# Recognition of a Cellvibrio immunity protein by a minibinder

The surface covered by this 82-residue minibinder combined aromatic side chains, acidic groups and an accessible stretch of loop backbone. It belonged to an Immunity protein 30 domain-containing protein from Cellvibrio. All structures and binding effects described here were computed, not measured.

Target sequence: MNNISFEDSWIFLAMKYAENESQDYYTRLIGYCDSINHAIPAYGDFIATYNKLLYISAIKNEEGMVKILEFGNAIYEAALKKRAQDSQPWELVELICTELKPYKLKSACRQAPLSEQEYLAAIDRYKNINL

Starting binder: MEMSLEELKEYLRKAVEEDPKVREAVEKILERRGEDMSKSELTFEAEEGSGSHRLMVVVKNLDDGRYQNIPQSSIKDYLEEQ

The predicted pose of the binder on its target:
């Protein structure tokens, strides 16, 4: 069963925060992941989340970058409406997870917006910026 | 009687150290992230929020000193999907 998880919600929030980035997009996205949850998602987990979010039409691929669709923005806004003042980013991730949990998945094809090699290179660039 | 944050951290530590399924979940999450648990130092922490908290495994890579977090909710999610 392909349920939406905390990991999916964390990566989704990072995608939302990165939606206006264009230069070195995946390095920036990885930075948002680290800022939110103090971790960098594995490529396989990122791809799994990417495909789940594509399936429910929360995101799309636009020229190799992730863009948030109307449904995804509605999820984010619903979570933000419930957010307490001065809450931590991980608390918003939990609210997003609650908003996403009703949406169940069927089997889906594995699509990839970038190769594992490109993703690992983006991680390496991120780590070199934050020495 | 409610458990203190310290008692909750100790409960998580014991689960990771003594429950093979929990330990495997942490190992697999780390492995997917390119980390080797045997080359890492694990501590067990709480992160305070605005009226709540979360428990997590804090993983220090002993080669480069970088940290990453595995929240308890991620461990639970992994176990539920197995």
């Amino acid at each position: 069963m392909n349920n939406i998880s905390f990991e999916d919600s964390w990566i989704f929030l990072a995608m939302k925060y990165a939606e206006n980035e264009s230069q070195d997009y995946y390095t920036r996205l990885i930075g948002y992941c680290d800022s939110i949850n103090h971790a960098i998602p594995a490529y396989g987990d990122f791809i799994a989340t990417y495909n789940k979010l594509l399936y429910i039409s929360a995101i799309k691929n636009e020229e190799g970058m992730v863009k948030i669709l109307e449904f995804g923005n509605a999820i984010y806004e619903a979570a933000l409406k419930k957010r307490a003042q001065d809450s931590q980013p991980w608390e918003l991730v939990e609210l997003i997870c609650t908003e996403l949990k009703p949406y169940k998945l069927k089997s889906a094809c594995r699509q990839a917006p970038l190769s594992e090699q490109e993703y690992l290179a983006a991680i390496d660039r991120y780590k070199n910026i934050n020495l | 009687m409610e458990m203190s944050l310290e008692e909750l951290k100790e409960y998580l530590r014991k689960a990771v150290e003594e429950d093979p399924k929990v330990r495997e979940a942490v190992e697999k999450i780390l492995e997917r992230r390119g980390e080797d648990m045997s080359k890492s130092e694990l501590t067990f922490e709480a992160e305070e929020g605005s009226g709540s908290h979360r428990l997590m495994v804090v993983v220090k890579n002993l080669d480069d000193g970088r940290y990453q977090n595995i929240p308890q909710s991620s461990i639970k999610d992994y176990l539920e999907e197995q």

The binder's third strand ran along target H38 and A39 and reached K127. Its first and second strands met target W90, while the loop between them hydrogen-bonded to target E91. Its second and third helices contacted target F6, E7 and D45. Each mutant was made from the best design so far, initially the starting binder.

## The hairpin over target W90 and E91

E47K/E81A changed a first-strand glutamate that rested on target W90 and a third-helix glutamate with no steady partner. The mutant scored far below the starting design. It could not be placed reliably on the target. Charge reversal at the contacting position was the likelier cause, although the pairing left that unproven.

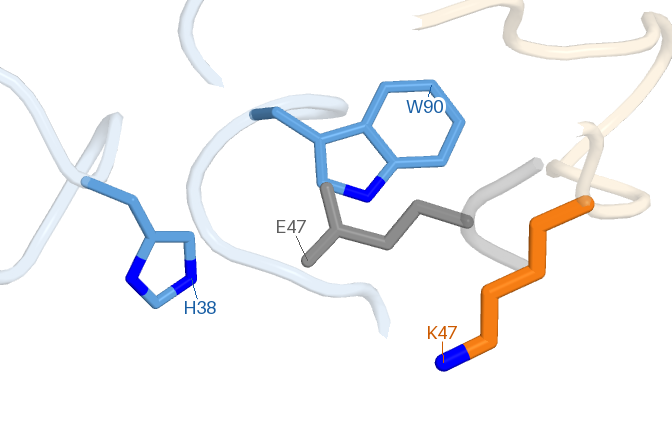
E47K is laid onto the earlier pose near target H38 and W90, with the old side chain gray, the new one orange and target residues blue. Dashes in these pictures mark polar contacts in a single prediction; the text counts only contacts that most of the models share.

In S50R/R54M, the binder's loop serine had hydrogen-bonded to target E91 through backbone and side chain, and its second-strand arginine had bonded to target N37 while lying against W90. The modelled interaction became much weaker. No dependable complex emerged, perhaps because the loop was crowded or because methionine could not replace the arginine's hydrogen bonding.

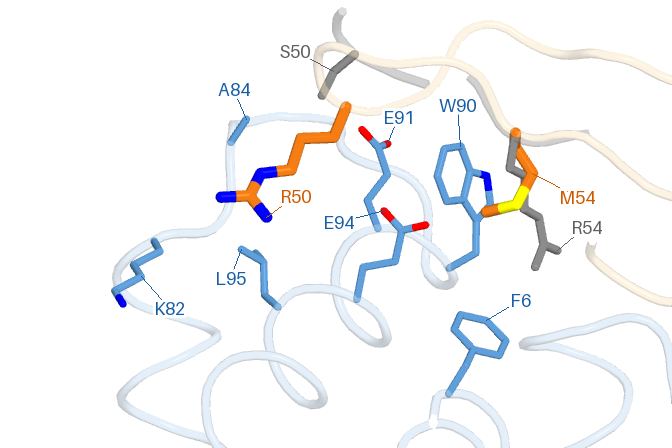
S50R/R54M is overlaid on the earlier pose among target residues including F6, W90 and E91.

G49L/S50A replaced the same serine and the adjacent loop glycine, which grazed target Q88, W90 and E91. This pair scored far below the start, and its position on the target was uncertain. Leucine may have strained a turn suited to glycine, or the missing serine hydroxyl may have loosened the hold on target E91.

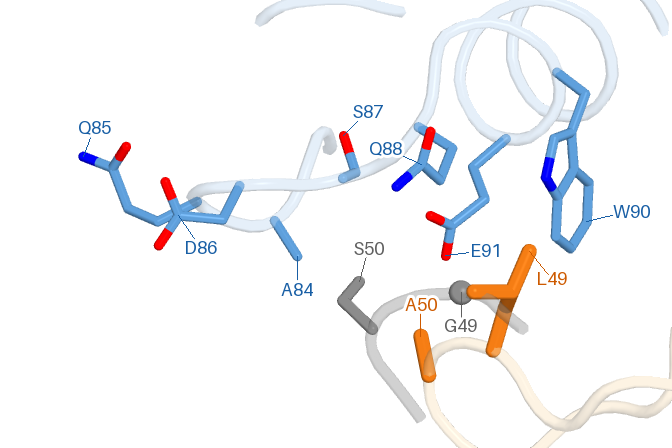
G49L/S50A is superimposed on the earlier pose beside target A84 to Q88, W90 and E91.

## The sheet and its flanking helix

E47N/P71F altered the binder's glutamate on target W90 and a third-strand proline that sat against target F6. The result was a much weaker modelled interaction. With no trustworthy structure, this mutant could not distinguish the effect of a shorter, neutral asparagine from that of a bulky phenylalanine.

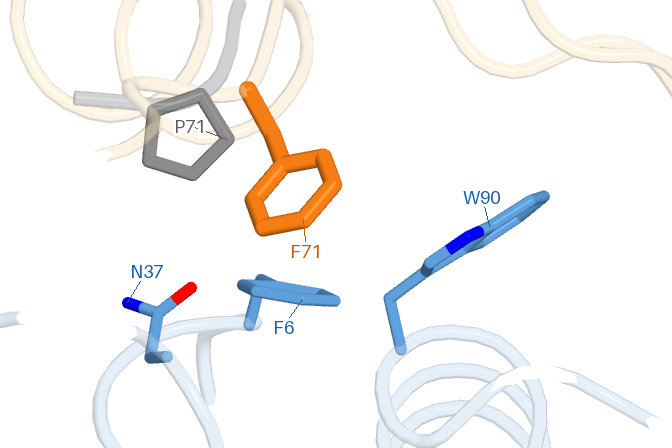
P71F is shown with target F6, N37 and W90.

N69S shortened a third-strand residue that leaned on target H38 and paired with it backbone to backbone. The mutant scored about level with the start and was not kept. The backbone bond survived, which probably explained the tolerance. Packing against target H38, A39 and F6 fell away, while binder E47 gained a hydrogen bond to target H38.

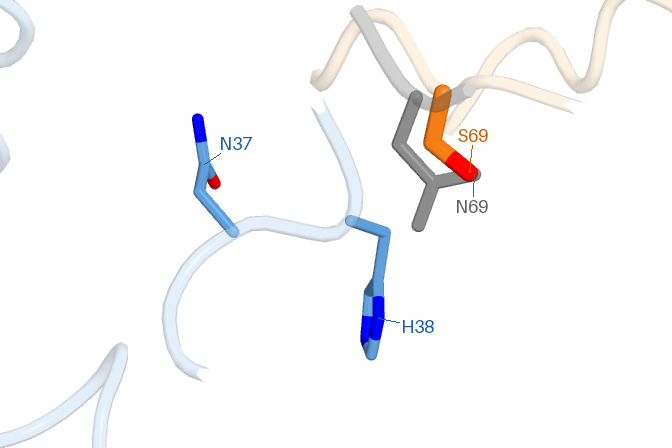
N69S appears beside target N37 and H38.

R33A removed a second-helix side chain that formed a salt bridge with target E7. The modelled interaction weakened, and the binder's placement became unclear. The positive charge plausibly helped to orient the starting design on this acidic surface.

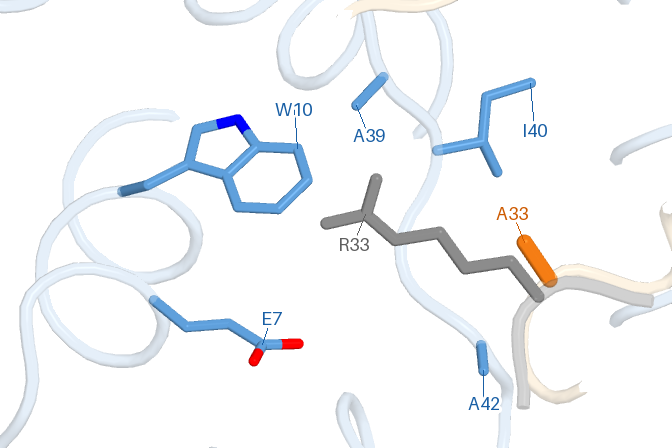
R33A is shown near target E7, W10, A39, I40 and A42.

R32F/R66K exchanged two binder arginines. R32 in the second helix had a salt bridge to target D45, and R66 in the third strand lay along target K127 and bonded to its backbone. The mutant scored far below the start, with no reliable pose. Phenylalanine offered no charge and lysine less versatile hydrogen bonding, so either could have contributed.

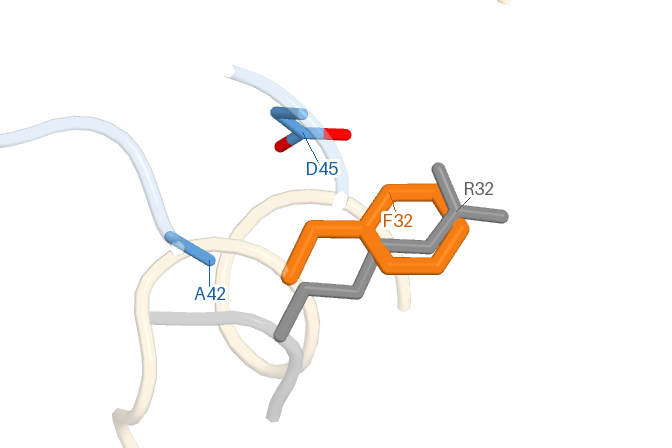
R32F is drawn with target A42 and D45.

E47N, now on its own, shortened and neutralized the binder side chain resting on target W90. The modelled interaction was greatly weakened, and no convincing arrangement was found. This edit could therefore have accounted for the E47N/P71F result. Together with the lysine mutant, it suggested that glutamate's charge, perhaps aided by its reach, mattered here.

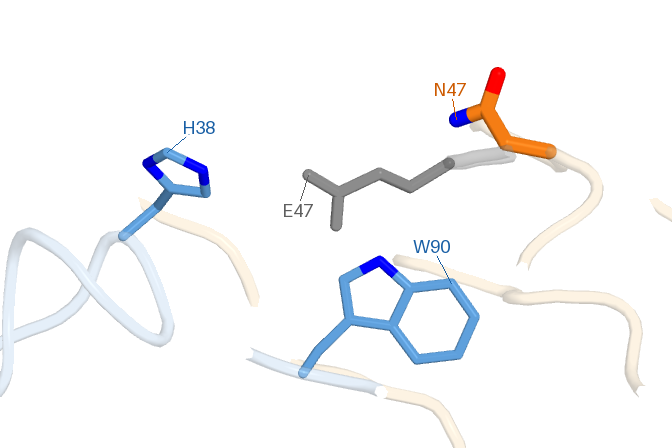
E47N is laid onto the earlier pose next to target H38 and W90.

## The strands facing target N37, H38 and K127

H53A/R66Y replaced a second-strand histidine that brushed target W90 and the arginine lying along target K127. The mutant scored above the start and became the best design so far.

Binder Y66 hydrogen-bonded to target D34 and the backbone of I40, and nestled against target D34, I40, K127 and L131. Binder D64 gained a salt bridge to target K127, while binder P71 and D77 lost their contacts with target F6. A ring tipped with a hydroxyl seemed suited to this partly polar site. Binder A53 still only brushed the target, but its share could not be separated.

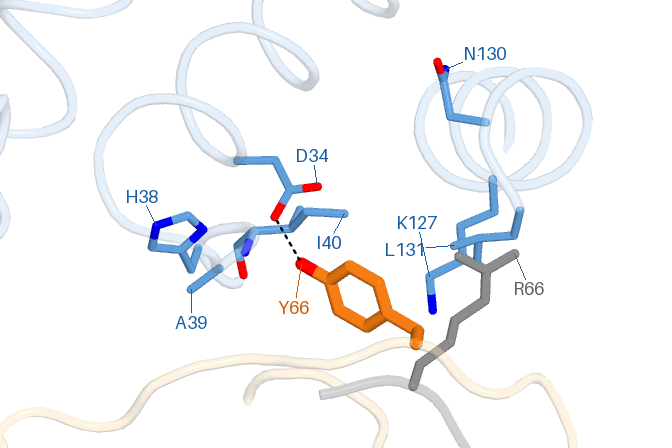
R66Y is shown among target residues including D34, I40, K127 and L131.

R32I/R54K changed binder R32, by now only skimming target A42, and the arginine that engaged target N37 and W90. It scored far below the best design so far and could not be positioned with confidence. Lysine preserved the charge but not the flat guanidinium group, a possible explanation, though the isoleucine could also have contributed.

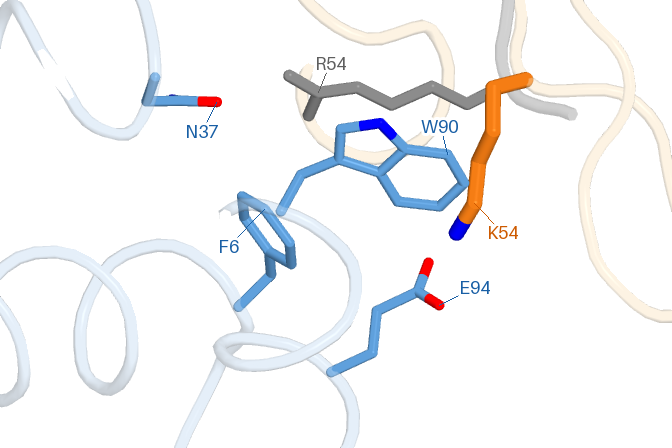
R54K is overlaid on the earlier pose with target F6, N37, W90 and E94.

Y67W/S73R enlarged a third-strand tyrosine in light contact with target H38 and a third-helix serine with no lasting contact. The modelled interaction grew stronger, and both edits were carried forward.

The backbone of binder W67 hydrogen-bonded to target H38. Binder R73 lay against target F6 and formed a salt bridge with E94, and binder D77 regained its bond to the backbone of target F6. Arginine's length and charge appeared to match an aromatic ring beside an acid, although neither edit was tested alone.

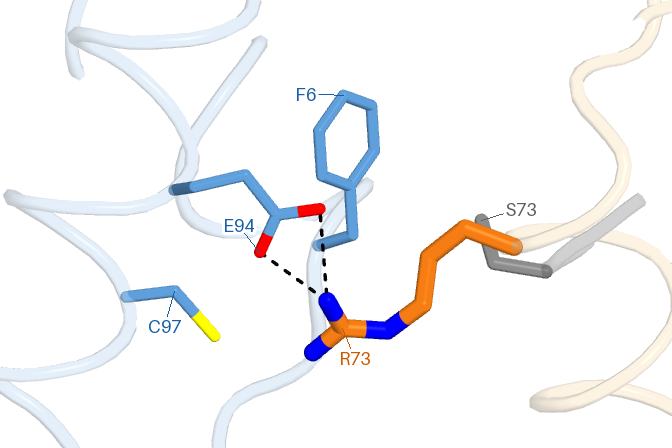
S73R appears with target F6, E94 and C97.

A53F put a ring on the second strand, where alanine had only grazed target W90. It scored above the best design so far and took its place. The phenylalanine also made only glancing contact. Binder S52 regained a hydrogen bond to target E91, and binder R33 lost its bridge to target E7. Direct contacts did not explain the gain, but the ring may have steadied the hairpin.

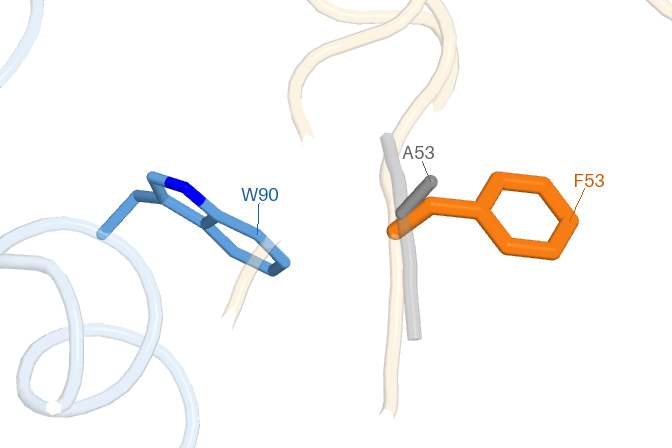
A53F is shown beside target W90.

E48S/Q68D edited a first-strand glutamate at the fringe of target Q88 and W90 and a third-strand glutamine resting on target A39. The modelled interaction got weaker. Both new residues kept those contacts. Binder S50 lost its side-chain bond to target E91, while binder D64 regained its bridge to target K127. These shifts gave no clear cause.

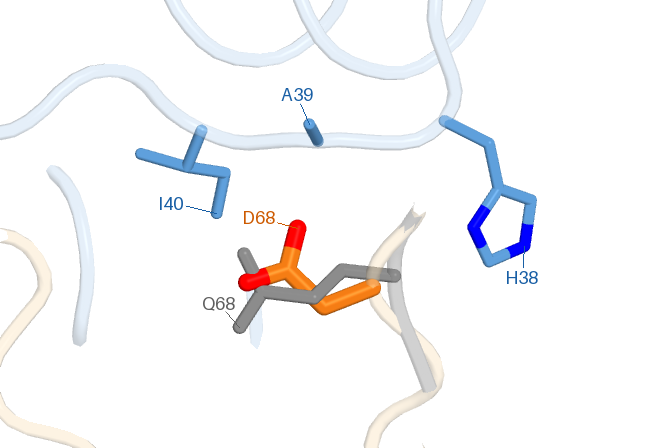
Q68D is drawn with target H38, A39 and I40.

## The surface around target F6 and W90

R54I placed a branched hydrocarbon where the binder's arginine had bonded to target N37 and covered W90. The mutant scored far below the best design so far. Isoleucine still met target W90, but the N37 bond vanished, as did the side-chain bonds from binder S50 and S52 to target E91. Renewed contacts with target F6 and E7 did not compensate. Packing alone was apparently insufficient here.

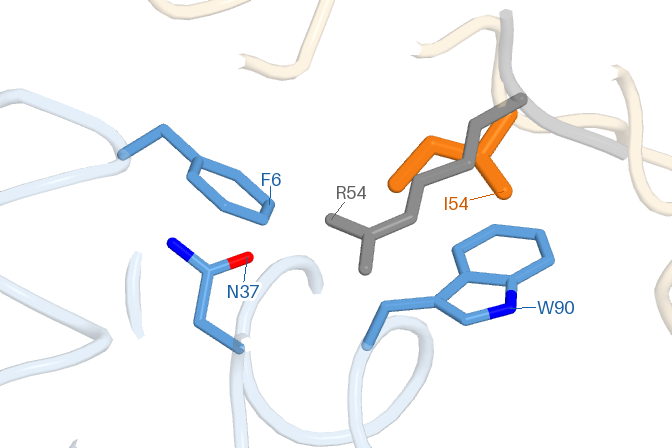
R54I is shown with target F6, N37 and W90.

S50E/R73Q replaced the serine bonded to target E91 and the arginine spanning target F6 and E94. A weaker modelled interaction followed. Binder E50 kept the backbone bond and touched target A84 and S87, but lacked the hydroxyl bond. Binder Q73 stayed on target F6 without the salt bridge. Both edits made the binder more negative near target acids, a plausible shared cost.

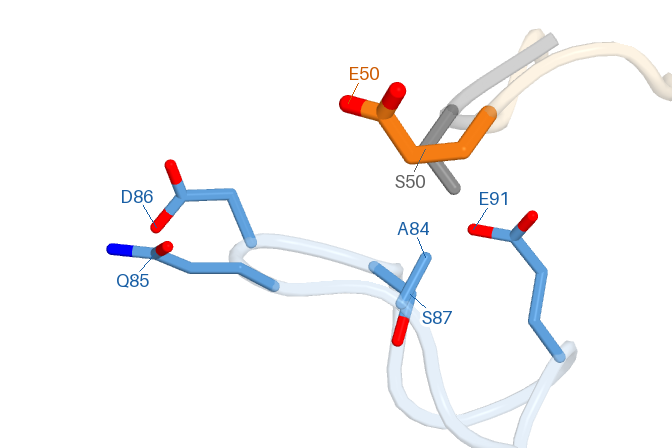
S50E appears beside target A84 to S87 and E91.

Y66N/D77S removed the tyrosine, which at this stage rested only on target K127, and the third-helix aspartate bonded to the backbone of target F6. The pair scored below the best design so far. Binder N66 found no steady partner and S77 merely grazed target E7, although binder S74 gained a bond to that glutamate. Either smaller side chain may have lacked the necessary reach.

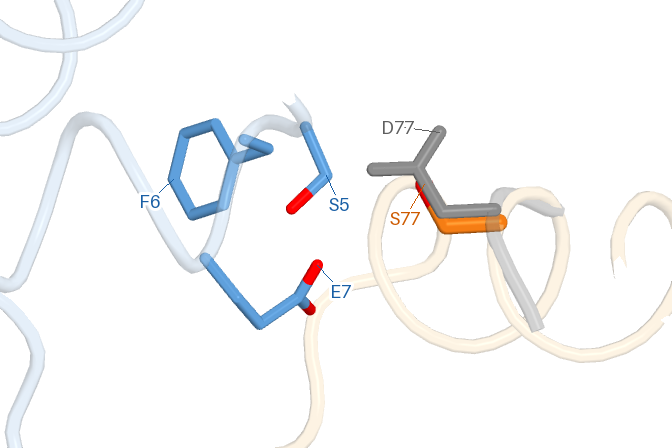
D77S is shown near target S5, F6 and E7.

E48T/R54Y changed the glutamate skirting target Q88 and W90 and the arginine on target N37 and W90. The modelled interaction weakened, though less than with R54I.

Binder Y54 retained both the hydrogen bond and the packing, which may have limited the loss, and also reached target F6. Other contacts formed with target F6, E7 and N37, but binder E47 left target W90 and binder S52 released target E91. The threonine's contribution remained unresolved.

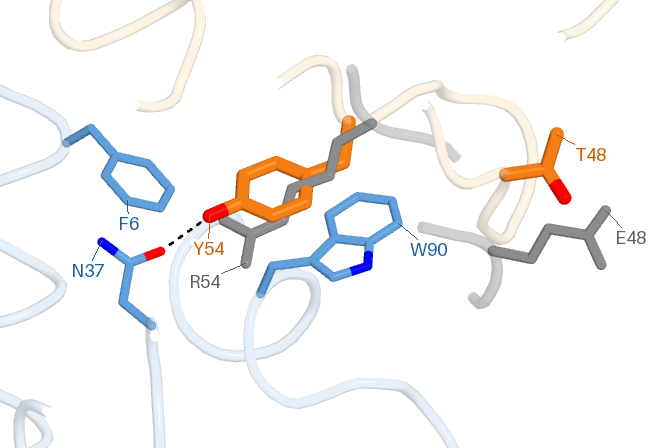
E48T/R54Y is drawn with target F6, N37 and W90.

## The margins of the interface

M56R introduced a charge at a second-strand position with no stable target contact. The modelled interaction was essentially unchanged, and the edit was not retained. Arginine likewise found no partner, probably explaining the indifference. Binder Y66 and N69 gained contacts with target L131 and N37, respectively, while binder E47 slipped off target W90.

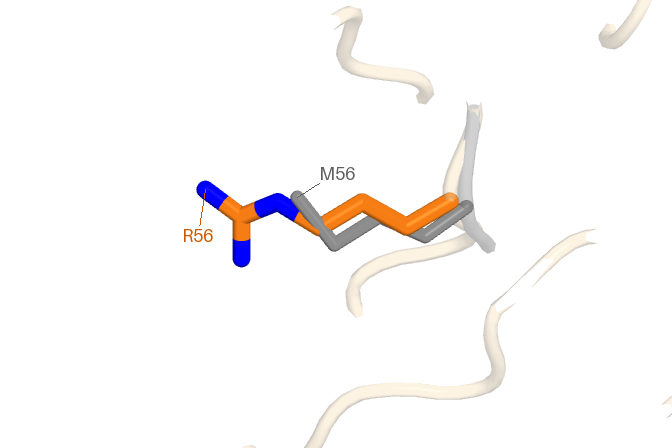
M56R is shown with no target residue near enough to draw.

E81S shortened a third-helix glutamate that had come to rest on target M1. The mutant scored on a par with the best design so far, which stayed in place. Serine lost that contact, while binder D64 and Y66 picked up contacts with target K127 and L131. Touching the target's chain end seemed to matter little.

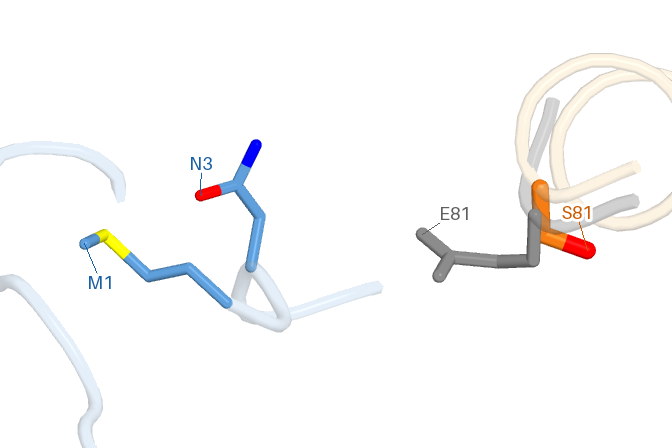
E81S appears near target M1 and N3.

## The interface as a whole

The best design overall carried H53F/R66Y/Y67W/S73R. It scored far above the starting binder, and its interface was predicted with confidence.

Final binder: MEMSLEELKEYLRKAVEEDPKVREAVEKILERRGEDMSKSELTFEAEEGSGSFRLMVVVKNLDDGYWQNIPQRSIKDYLEEQ

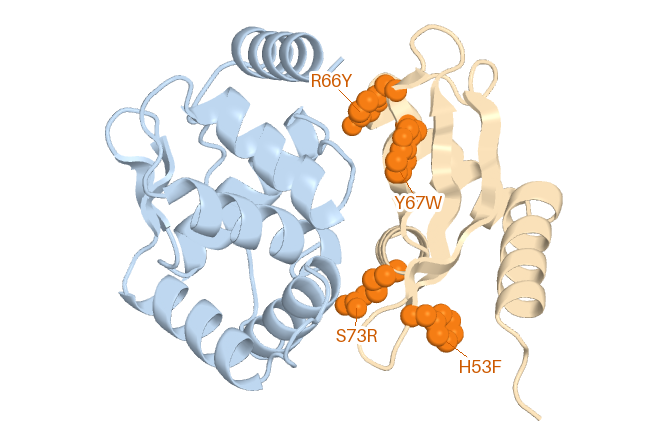
The final complex is shown with the target pale blue, the binder pale orange and the side chains that differ from the start as orange spheres.

The predictions favored a binder anchored around target N37, W90 and E91. That meant glutamate at binder position 47 and, at 54, an arginine able both to pack and to hydrogen-bond. A small hydroxyl-bearing residue at 50 also appeared preferable, although it was only changed in pairs. Phenylalanine outscored alanine at 53 despite little direct contact.

Along the third strand, the models favored backbone hydrogen bonds to target H38 and tolerated serine at binder position 69. Paired edits supported tyrosine at 66 against target K127, tryptophan at 67 beside target H38, and arginine at 73 across target F6 and E94.

The predictions disfavored neutralizing binder E47, reducing R54 to a hydrocarbon and, at least in the starting design, truncating R33. Less certainly, they argued against bulky loop residues and added negative charge facing target E91 and E94.